# Minibinder substitutions against the molybdopterin synthase sulfur carrier subunit

The target was the bacterial molybdopterin synthase sulfur carrier subunit.

Target sequence: MNLTIKYYAFLRDKAGVSSEVIDVDIRTAEELYNLLNEKYQFQIDKSQLRVAVNDEFVDFNTSLVGNDKVVFIPPVAGG

Starting binder: QPLTPNEQKIKNFIKSVQKLLGTSPKPEEELVKLAHDASGFSLEYVKDLIEALRFIEMIEFFFENGVKYLKKLNQ

Co-folded model of the target and the binder:
């Protein structure tokens, strides 16, 4: 499925881009995060993040569908 | 699964932004200050969260007299 992902703060720095469109074979926001975390080495557990899909913040177990817009919100930045 | 403390703080922030916007747009600088005061998050983090809300189309912006305003998408 095709997804549009936007990165903020240090996630953007780790990914090297502010946004991307990817084609992946995953079912949930958790599976998406695990793939991206391994790819970019974010090194943050998903419990420290929020995820939003389209116009709604959701649980990480939420199912994704093609053309979803996904945002991962990092924890409150300390320094 | 219940929300973690950080997830709950972000959820409360989103509700506060929606309430602050209410039925009328606000200048971005005013909304950022009000959301910062209400949440206790840093100004930079508040700005990042607001941009994330715009990206997922919960809010939008427009310019009037050189001032950037934010409003709920269906206002």
């Amino acid at each position: 499925m095709n997804l549009t992902i936007k990165y903020y703060a240090f996630l953007r720095d780790k990914a090297g881009v502010s946004s991307e469109v990817i084609d992946v074979d995953i079912r949930t926001a958790e599976e998406l995060y695990n793939l991206l975390n391994e790819k970019y080495q974010f090194q943050i557990d998903k419990s420290q993040l929020r995820v939003a899909v389209n116009d709604e913040f959701v649980d990480f177990n939420t199912s994704l569908v093609g053309n979803d817009k996904v945002v991962f919100i990092p924890p409150v930045a300390g320094g | 699964q219940p929300l973690t403390p950080n997830e709950q703080k972000i959820k409360n922030f989103i509700k506060s932004v929606q309430k602050l916007l209410g039925t009328s747009p606000k200048p971005e600088e005013e909304l950022v200050k009000l959301a910062h005061d209400a949440s206790g998050f840093s100004l930079e983090y508040v700005k990042d969260l607001i941009e994330a809300l715009r990206f997922i189309e919960m809010i939008e912006f427009f310019f009037e007299n050189g001032v950037k305003y934010l409003k709920k998408l269906n206002q």

Nothing was assayed; all structures and effects on binding were computed predictions.

## I to K at position 56

Compared with the running best, initially the starting binder, this helix 3 mutant showed a predicted loss of affinity. Lysine put a charge in place of a hydrophobic side chain, but neither binder had a reliable modelled placement, so contacts could not explain the loss.

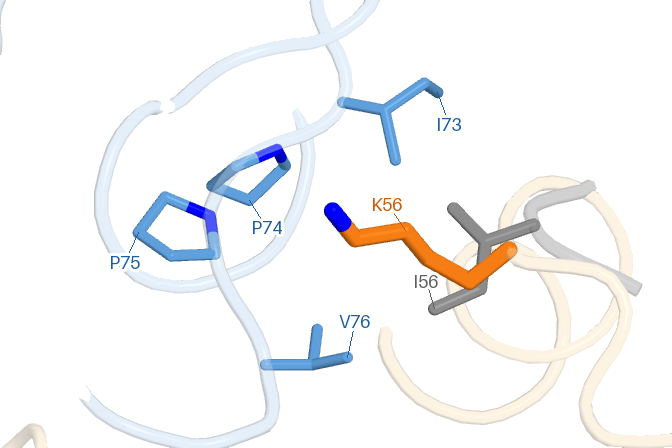
I to K at position 56, with the old binder laid onto the new pose, the old side chain gray, the new one orange and target I73, P74, P75 and V76 blue. The close-ups each come from a single predicted structure, whose polar contacts are dashed; the text follows the consensus of the predictions, so the two can differ.

## A to W at position 52

Had this substitution been adopted, the target was expected to be held more weakly. Tryptophan may have been too bulky for this helix 3 site, though no dependable contacts supported that inference.

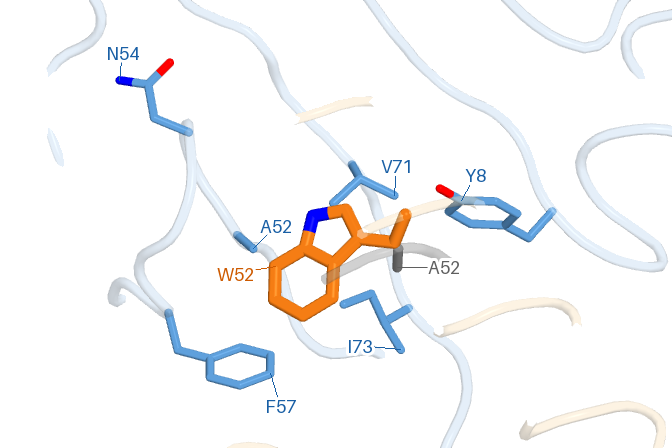
A to W at position 52, with target Y8, F57, V71 and I73.

## D to E at position 48, E to D at position 51, L to Y at position 53

The computed effect of these helix 3 substitutions was unfavorable for binding. Two acids changed length and a leucine became aromatic. With the complex unresolved, none could be blamed individually.

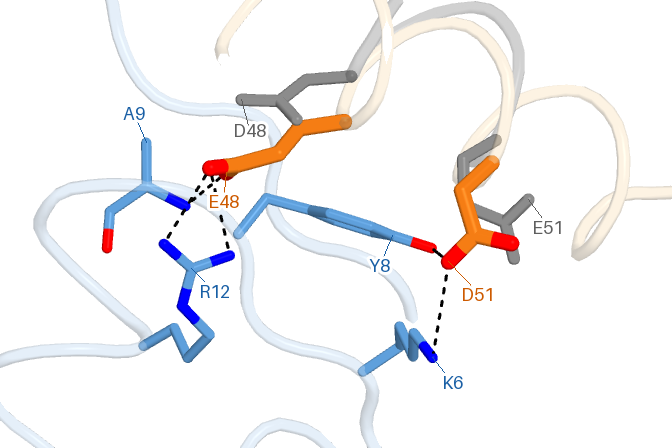
D to E at position 48 and E to D at position 51, with target K6, Y8, A9 and R12.

## T to S at position 4

Predicted affinity for this loop mutant stayed about the same, and it was not kept. Serine preserved the hydroxyl and dropped a methyl group; whether either met the target was unclear.

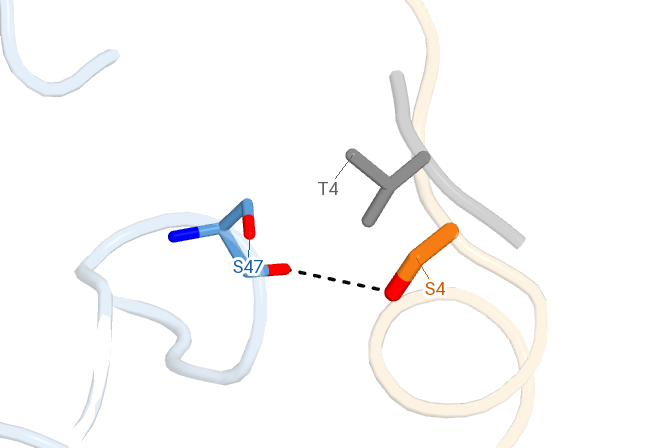
T to S at position 4, with target S47.

## L to K at position 3, I to V at position 10, L to T at position 53

With these substitutions, the binder was predicted to grip the target worse. They reduced hydrophobic character in a loop, helix 1 and helix 3, respectively, but no trustworthy contacts showed which mattered.

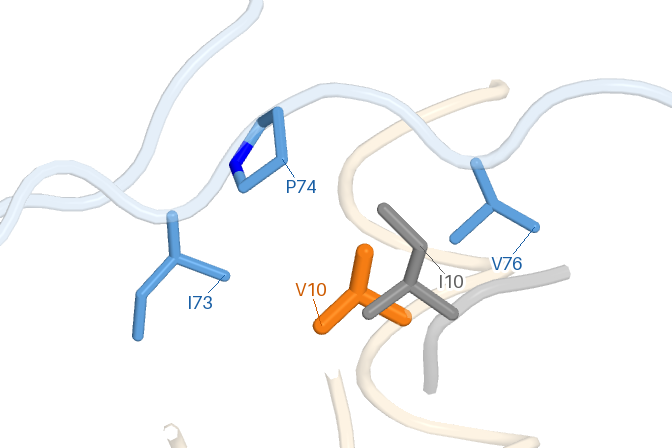
I to V at position 10, with target I73, P74 and V76 and the old binder laid onto the new pose.

## I to A at position 14, A to I at position 52, F to M at position 55

This combination was expected to leave the binder less able to bind. Helix 1 lost bulk, while helix 3 gained a branched side chain and lost an aromatic ring. The placement remained too uncertain to identify a cause.

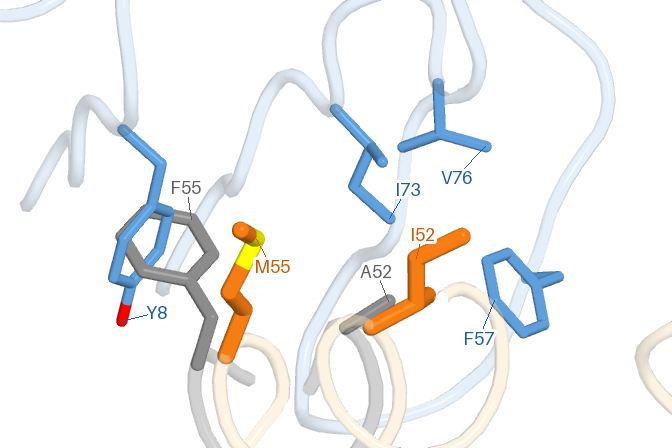
F to M at position 55 and A to I at position 52, with target Y8, F57 and I73 and the old binder laid onto the new pose.

## E to D at position 7

Relative to the running best, this helix 1 mutant showed essentially no change in predicted affinity and was set aside. Aspartate kept the negative charge on a shorter side chain, and neither acid gave a well-defined complex.

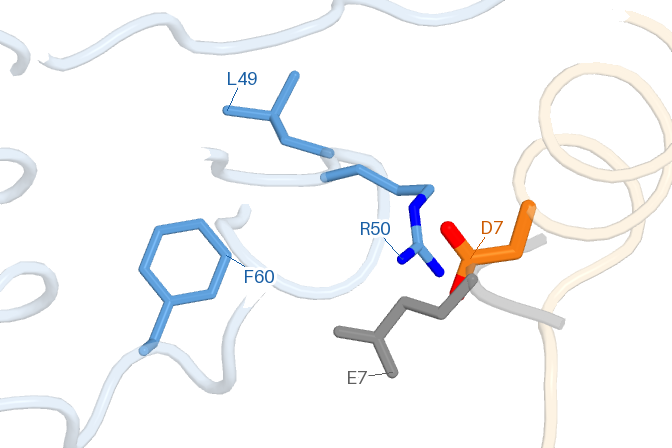
E to D at position 7, with target L49, R50 and F60.

## K to E at position 47, I to G at position 56, F to I at position 62

Adopting these substitutions was predicted to weaken the hold on the target. Helix 3 received a charge reversal and a glycine, and a strand lost an aromatic ring. Glycine often destabilizes helices, but its effect was not isolated and the contacts were unknown.

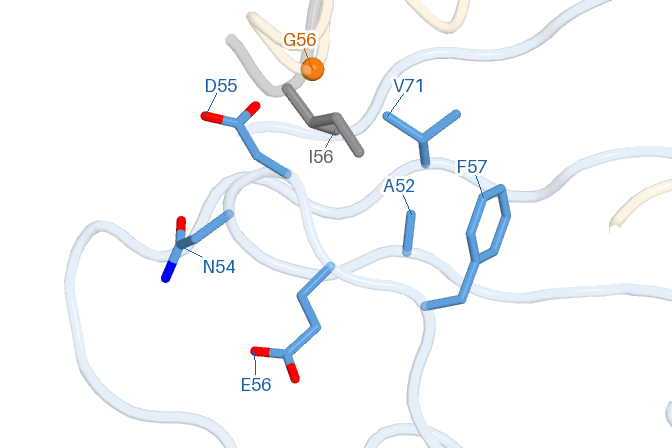
I to G at position 56, with target A52, N54, F57 and V71.

## Y to L at position 45

Predicted affinity went down for this helix 3 mutant. Tyrosine's ring or hydroxyl may have been useful, although no partner for either could be assigned.

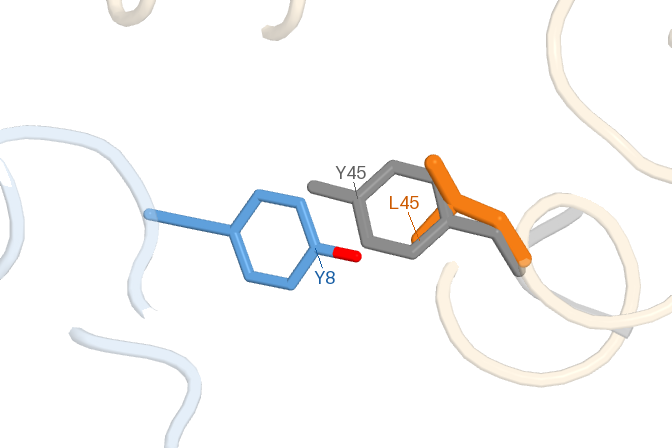
Y to L at position 45, with target Y8 and the old binder laid onto the new pose.

## F to L at position 55

The modelled effect of this helix 3 substitution was unfavorable. Leucine is also nonpolar, so hydrophobicity alone seemed insufficient here, though no reliable contacts showed why.

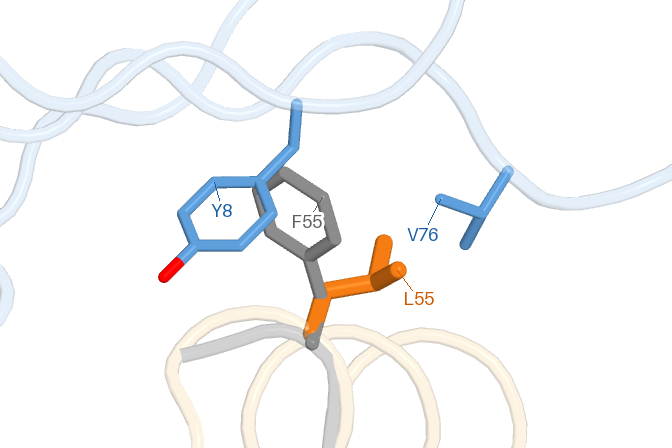
F to L at position 55, with target Y8 and V76 and the old binder laid onto the new pose.

## I to L at position 14

With this helix 1 substitution, the binder's predicted grip was about the same, and isoleucine stayed. The isomers share size and hydrophobicity, which plausibly made them interchangeable. The binding arrangement remained unsettled.

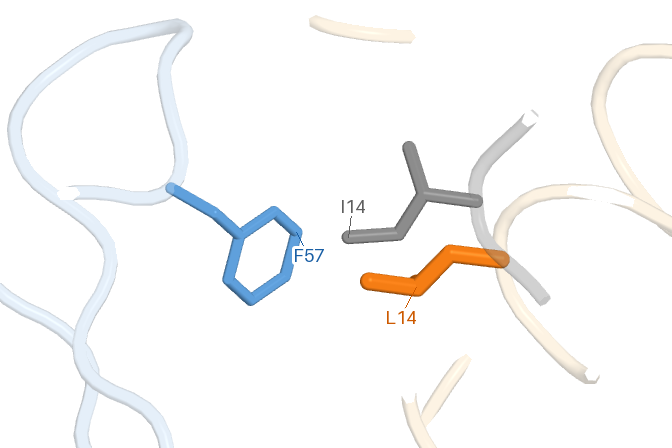
I to L at position 14, with target F57.

## I to W at position 10, Y to V at position 45, E to W at position 51

This mutant was predicted to be less able to bind, leaving the starting binder as the running best. Helices 1 and 3 each gained a large indole ring, and helix 3 lost a tyrosine and an acid. No credible interface was available to separate these effects.

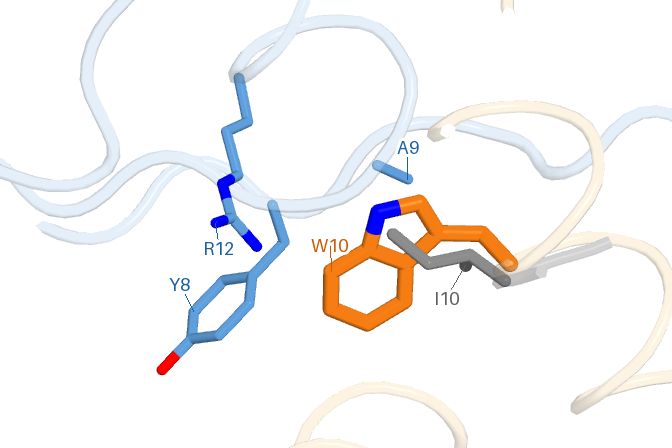
I to W at position 10, with target Y8, A9 and R12 and the old binder laid onto the new pose.

## E to Q at position 7

Compared with the running best, this helix 1 mutant showed a large predicted gain in affinity and was carried forward. The binder, previously without a definite placement, now settled on the target. Its Q7 hydrogen-bonded to the backbone of target K46 and L49 and rested against target S47 and R50.

Glutamine has nearly the shape of glutamate, but its neutral amide can donate hydrogen bonds to backbone carbonyls, which a carboxylate cannot. That probably explained why it helped when swapping one acid for another had not.

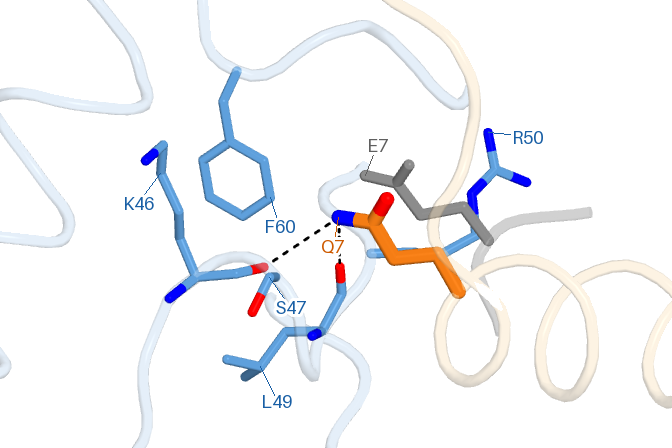
E to Q at position 7, with target K46, S47, L49 and R50.

## I to K at position 56, M to A at position 58, N to E at position 65

Had these substitutions been adopted, the target was expected to be held far more weakly. Binder I56 had nestled against target A52, F57 and V71, and binder M58, in a loop, had also met target F57. Binder N65, another loop residue, had made no consistent contact.

The mutant no longer had a defined placement. Putting a charge on that nonpolar patch was a plausible cause, since lysine alone had been unfavorable earlier, but the other substitutions could have contributed.

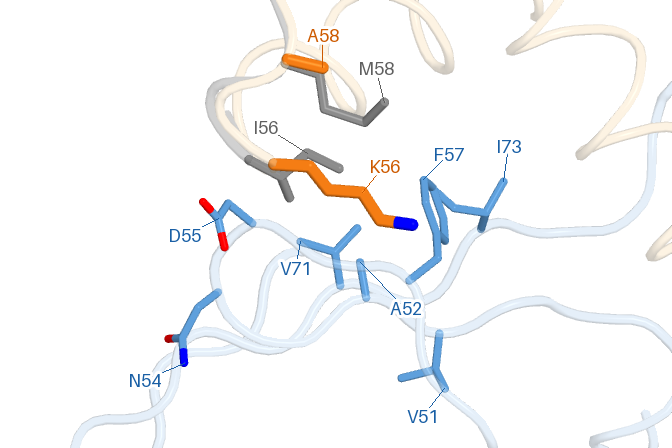
I to K at position 56 and M to A at position 58, with target A52, F57 and V71 and the mutant laid onto the earlier pose.

## Q to N at position 7, E to V at position 57, M to R at position 58

The computed effect was strongly unfavorable, and the complex again became uncertain. In the running best, binder Q7 had bonded to the target backbone, binder E57 had formed a salt bridge from its loop to target K69, and binder M58 had leaned on target F57.

Asparagine may have been too short to reach the backbone, valine could not form a salt bridge, and arginine replaced a nonpolar contact residue with a charged one. Their separate costs were unknown.

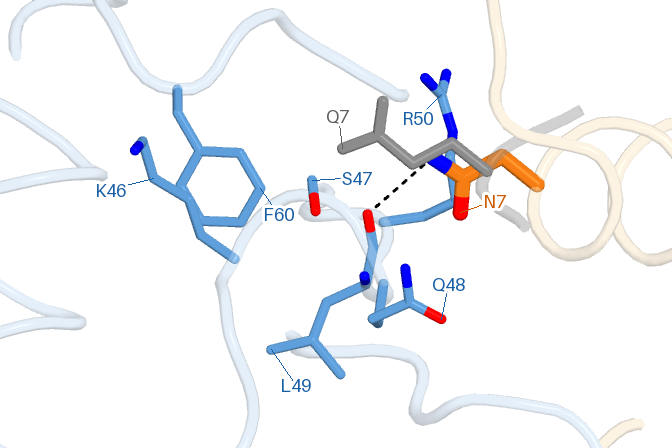
Q to N at position 7, with target K46, S47, L49 and R50.

## L to V at position 49, E to D at position 51, I to V at position 56

Predicted affinity went up with these three shorter helix 3 side chains, and the mutant became the running best. Binder E51 had simply lain against target Y8. D51 kept that contact and added hydrogen bonds to Y8, one involving backbone, plus a salt bridge to target K6.

Binder V56 retained target A52 and V71, exchanged target F57 for N54, and made a backbone-to-backbone hydrogen bond with target D55. Binder V49 only grazed target I73, where leucine had sat more fully. Elsewhere, binder L3 and I10 gained contacts with target R50 and P75, respectively, binder A52 gained a backbone hydrogen bond to target Y8, and binder K11 lost touch with target R50.

Shorter side chains may have let the helix settle into better polar pairings. No single substitution could be credited, and D51 had also appeared in an earlier unfavorable combination.

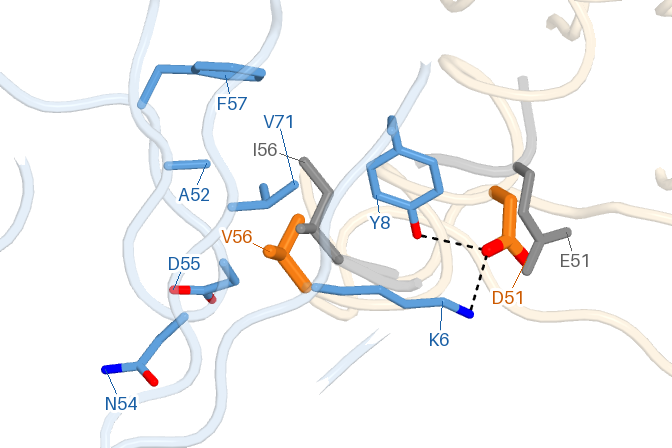
I to V at position 56 and E to D at position 51, with target K6, Y8, N54, D55 and V71.

## F to V at position 55

With this substitution, the binder was predicted to grip the target worse, so phenylalanine stayed. Binder F55 had spanned target T4, K6 and K69 and made a backbone hydrogen bond to K69; valine touched only K6. A broad ring probably covered these strand residues better, consistent with the earlier losses for leucine and the combination containing methionine.

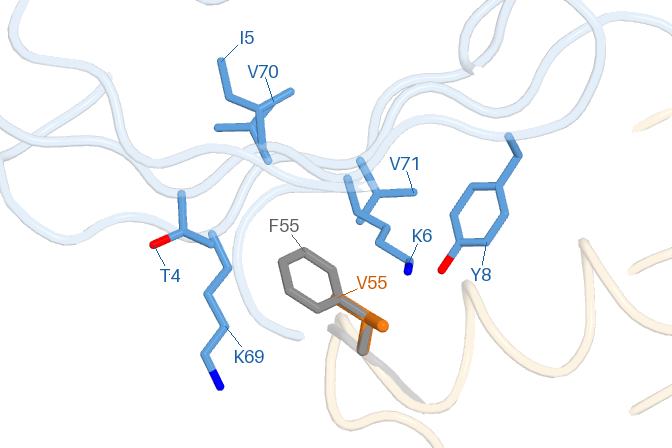
F to V at position 55, with target T4, K6 and K69.

## T to S at position 4, revisited

This substitution was expected to leave the binder about as able to bind, and it was not kept. Like binder T4, serine hydrogen-bonded to the backbone of target S47, though it lost threonine's additional packing there. Binder N6 gained a contact with target P75. The shared hydroxyl seemed to matter more than the methyl group.

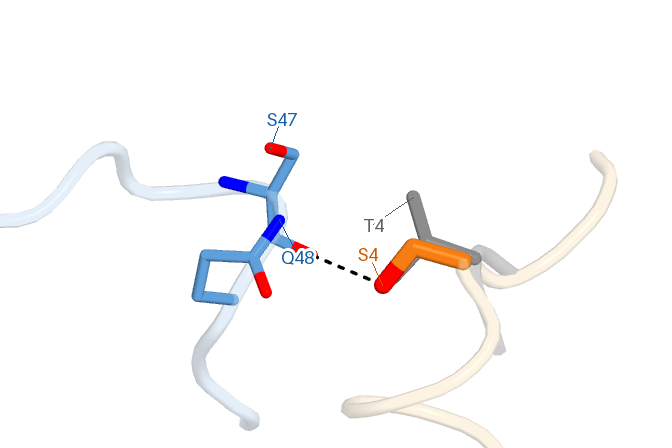
T to S at position 4, with target S47 and Q48.

## The overall best and what the predictions favored

The overall best carried E to Q at position 7, L to V at position 49, E to D at position 51 and I to V at position 56. It was predicted to bind far better than the start, through a confidently modelled interface.

Final binder: QPLTPNQQKIKNFIKSVQKLLGTSPKPEEELVKLAHDASGFSLEYVKDVIDALRFVEMIEFFFENGVKYLKKLNQ

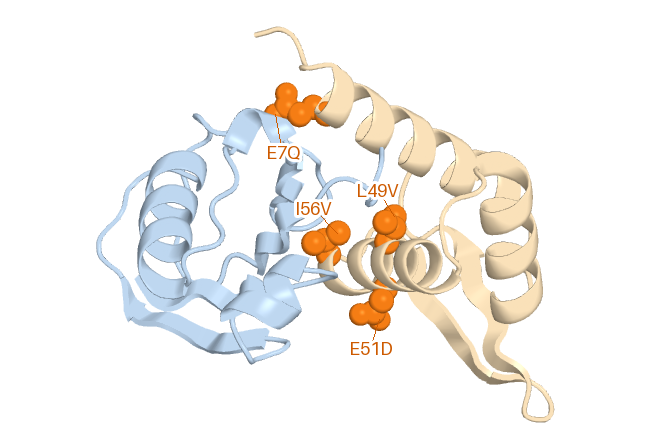
The whole final complex, with the target pale blue, the binder pale orange and side chains differing from the start as orange spheres.

The predictions most clearly favored glutamine at binder position 7, a neutral hydrogen-bond donor long enough to reach the backbone of target K46 and L49. Nearby, either threonine or serine suited position 4. Nonpolar binder I10 lay against target I73, P74 and P75, while binder I14, L53 and M58 gathered around target F57.

Along helix 3, the predictions favored aromatics at positions 45 and 55. Binder Y45 hydrogen-bonded to the backbone of target P74 and covered P75 and V76, while binder F55 covered target T4, K6 and K69. A branched hydrophobic residue at position 56 suited target A52 and V71, and a small one at binder position 52 suited target Y8. Acids complemented the target's positive charges, although none was tested alone: binder E44 and D48 paired with target R12, binder D51 with target K6, and binder E57 with target K69.

The predictions argued against an acid at binder position 7, lysine at 56, tryptophan at 52, and aliphatic replacements for the rings at 45 and 55.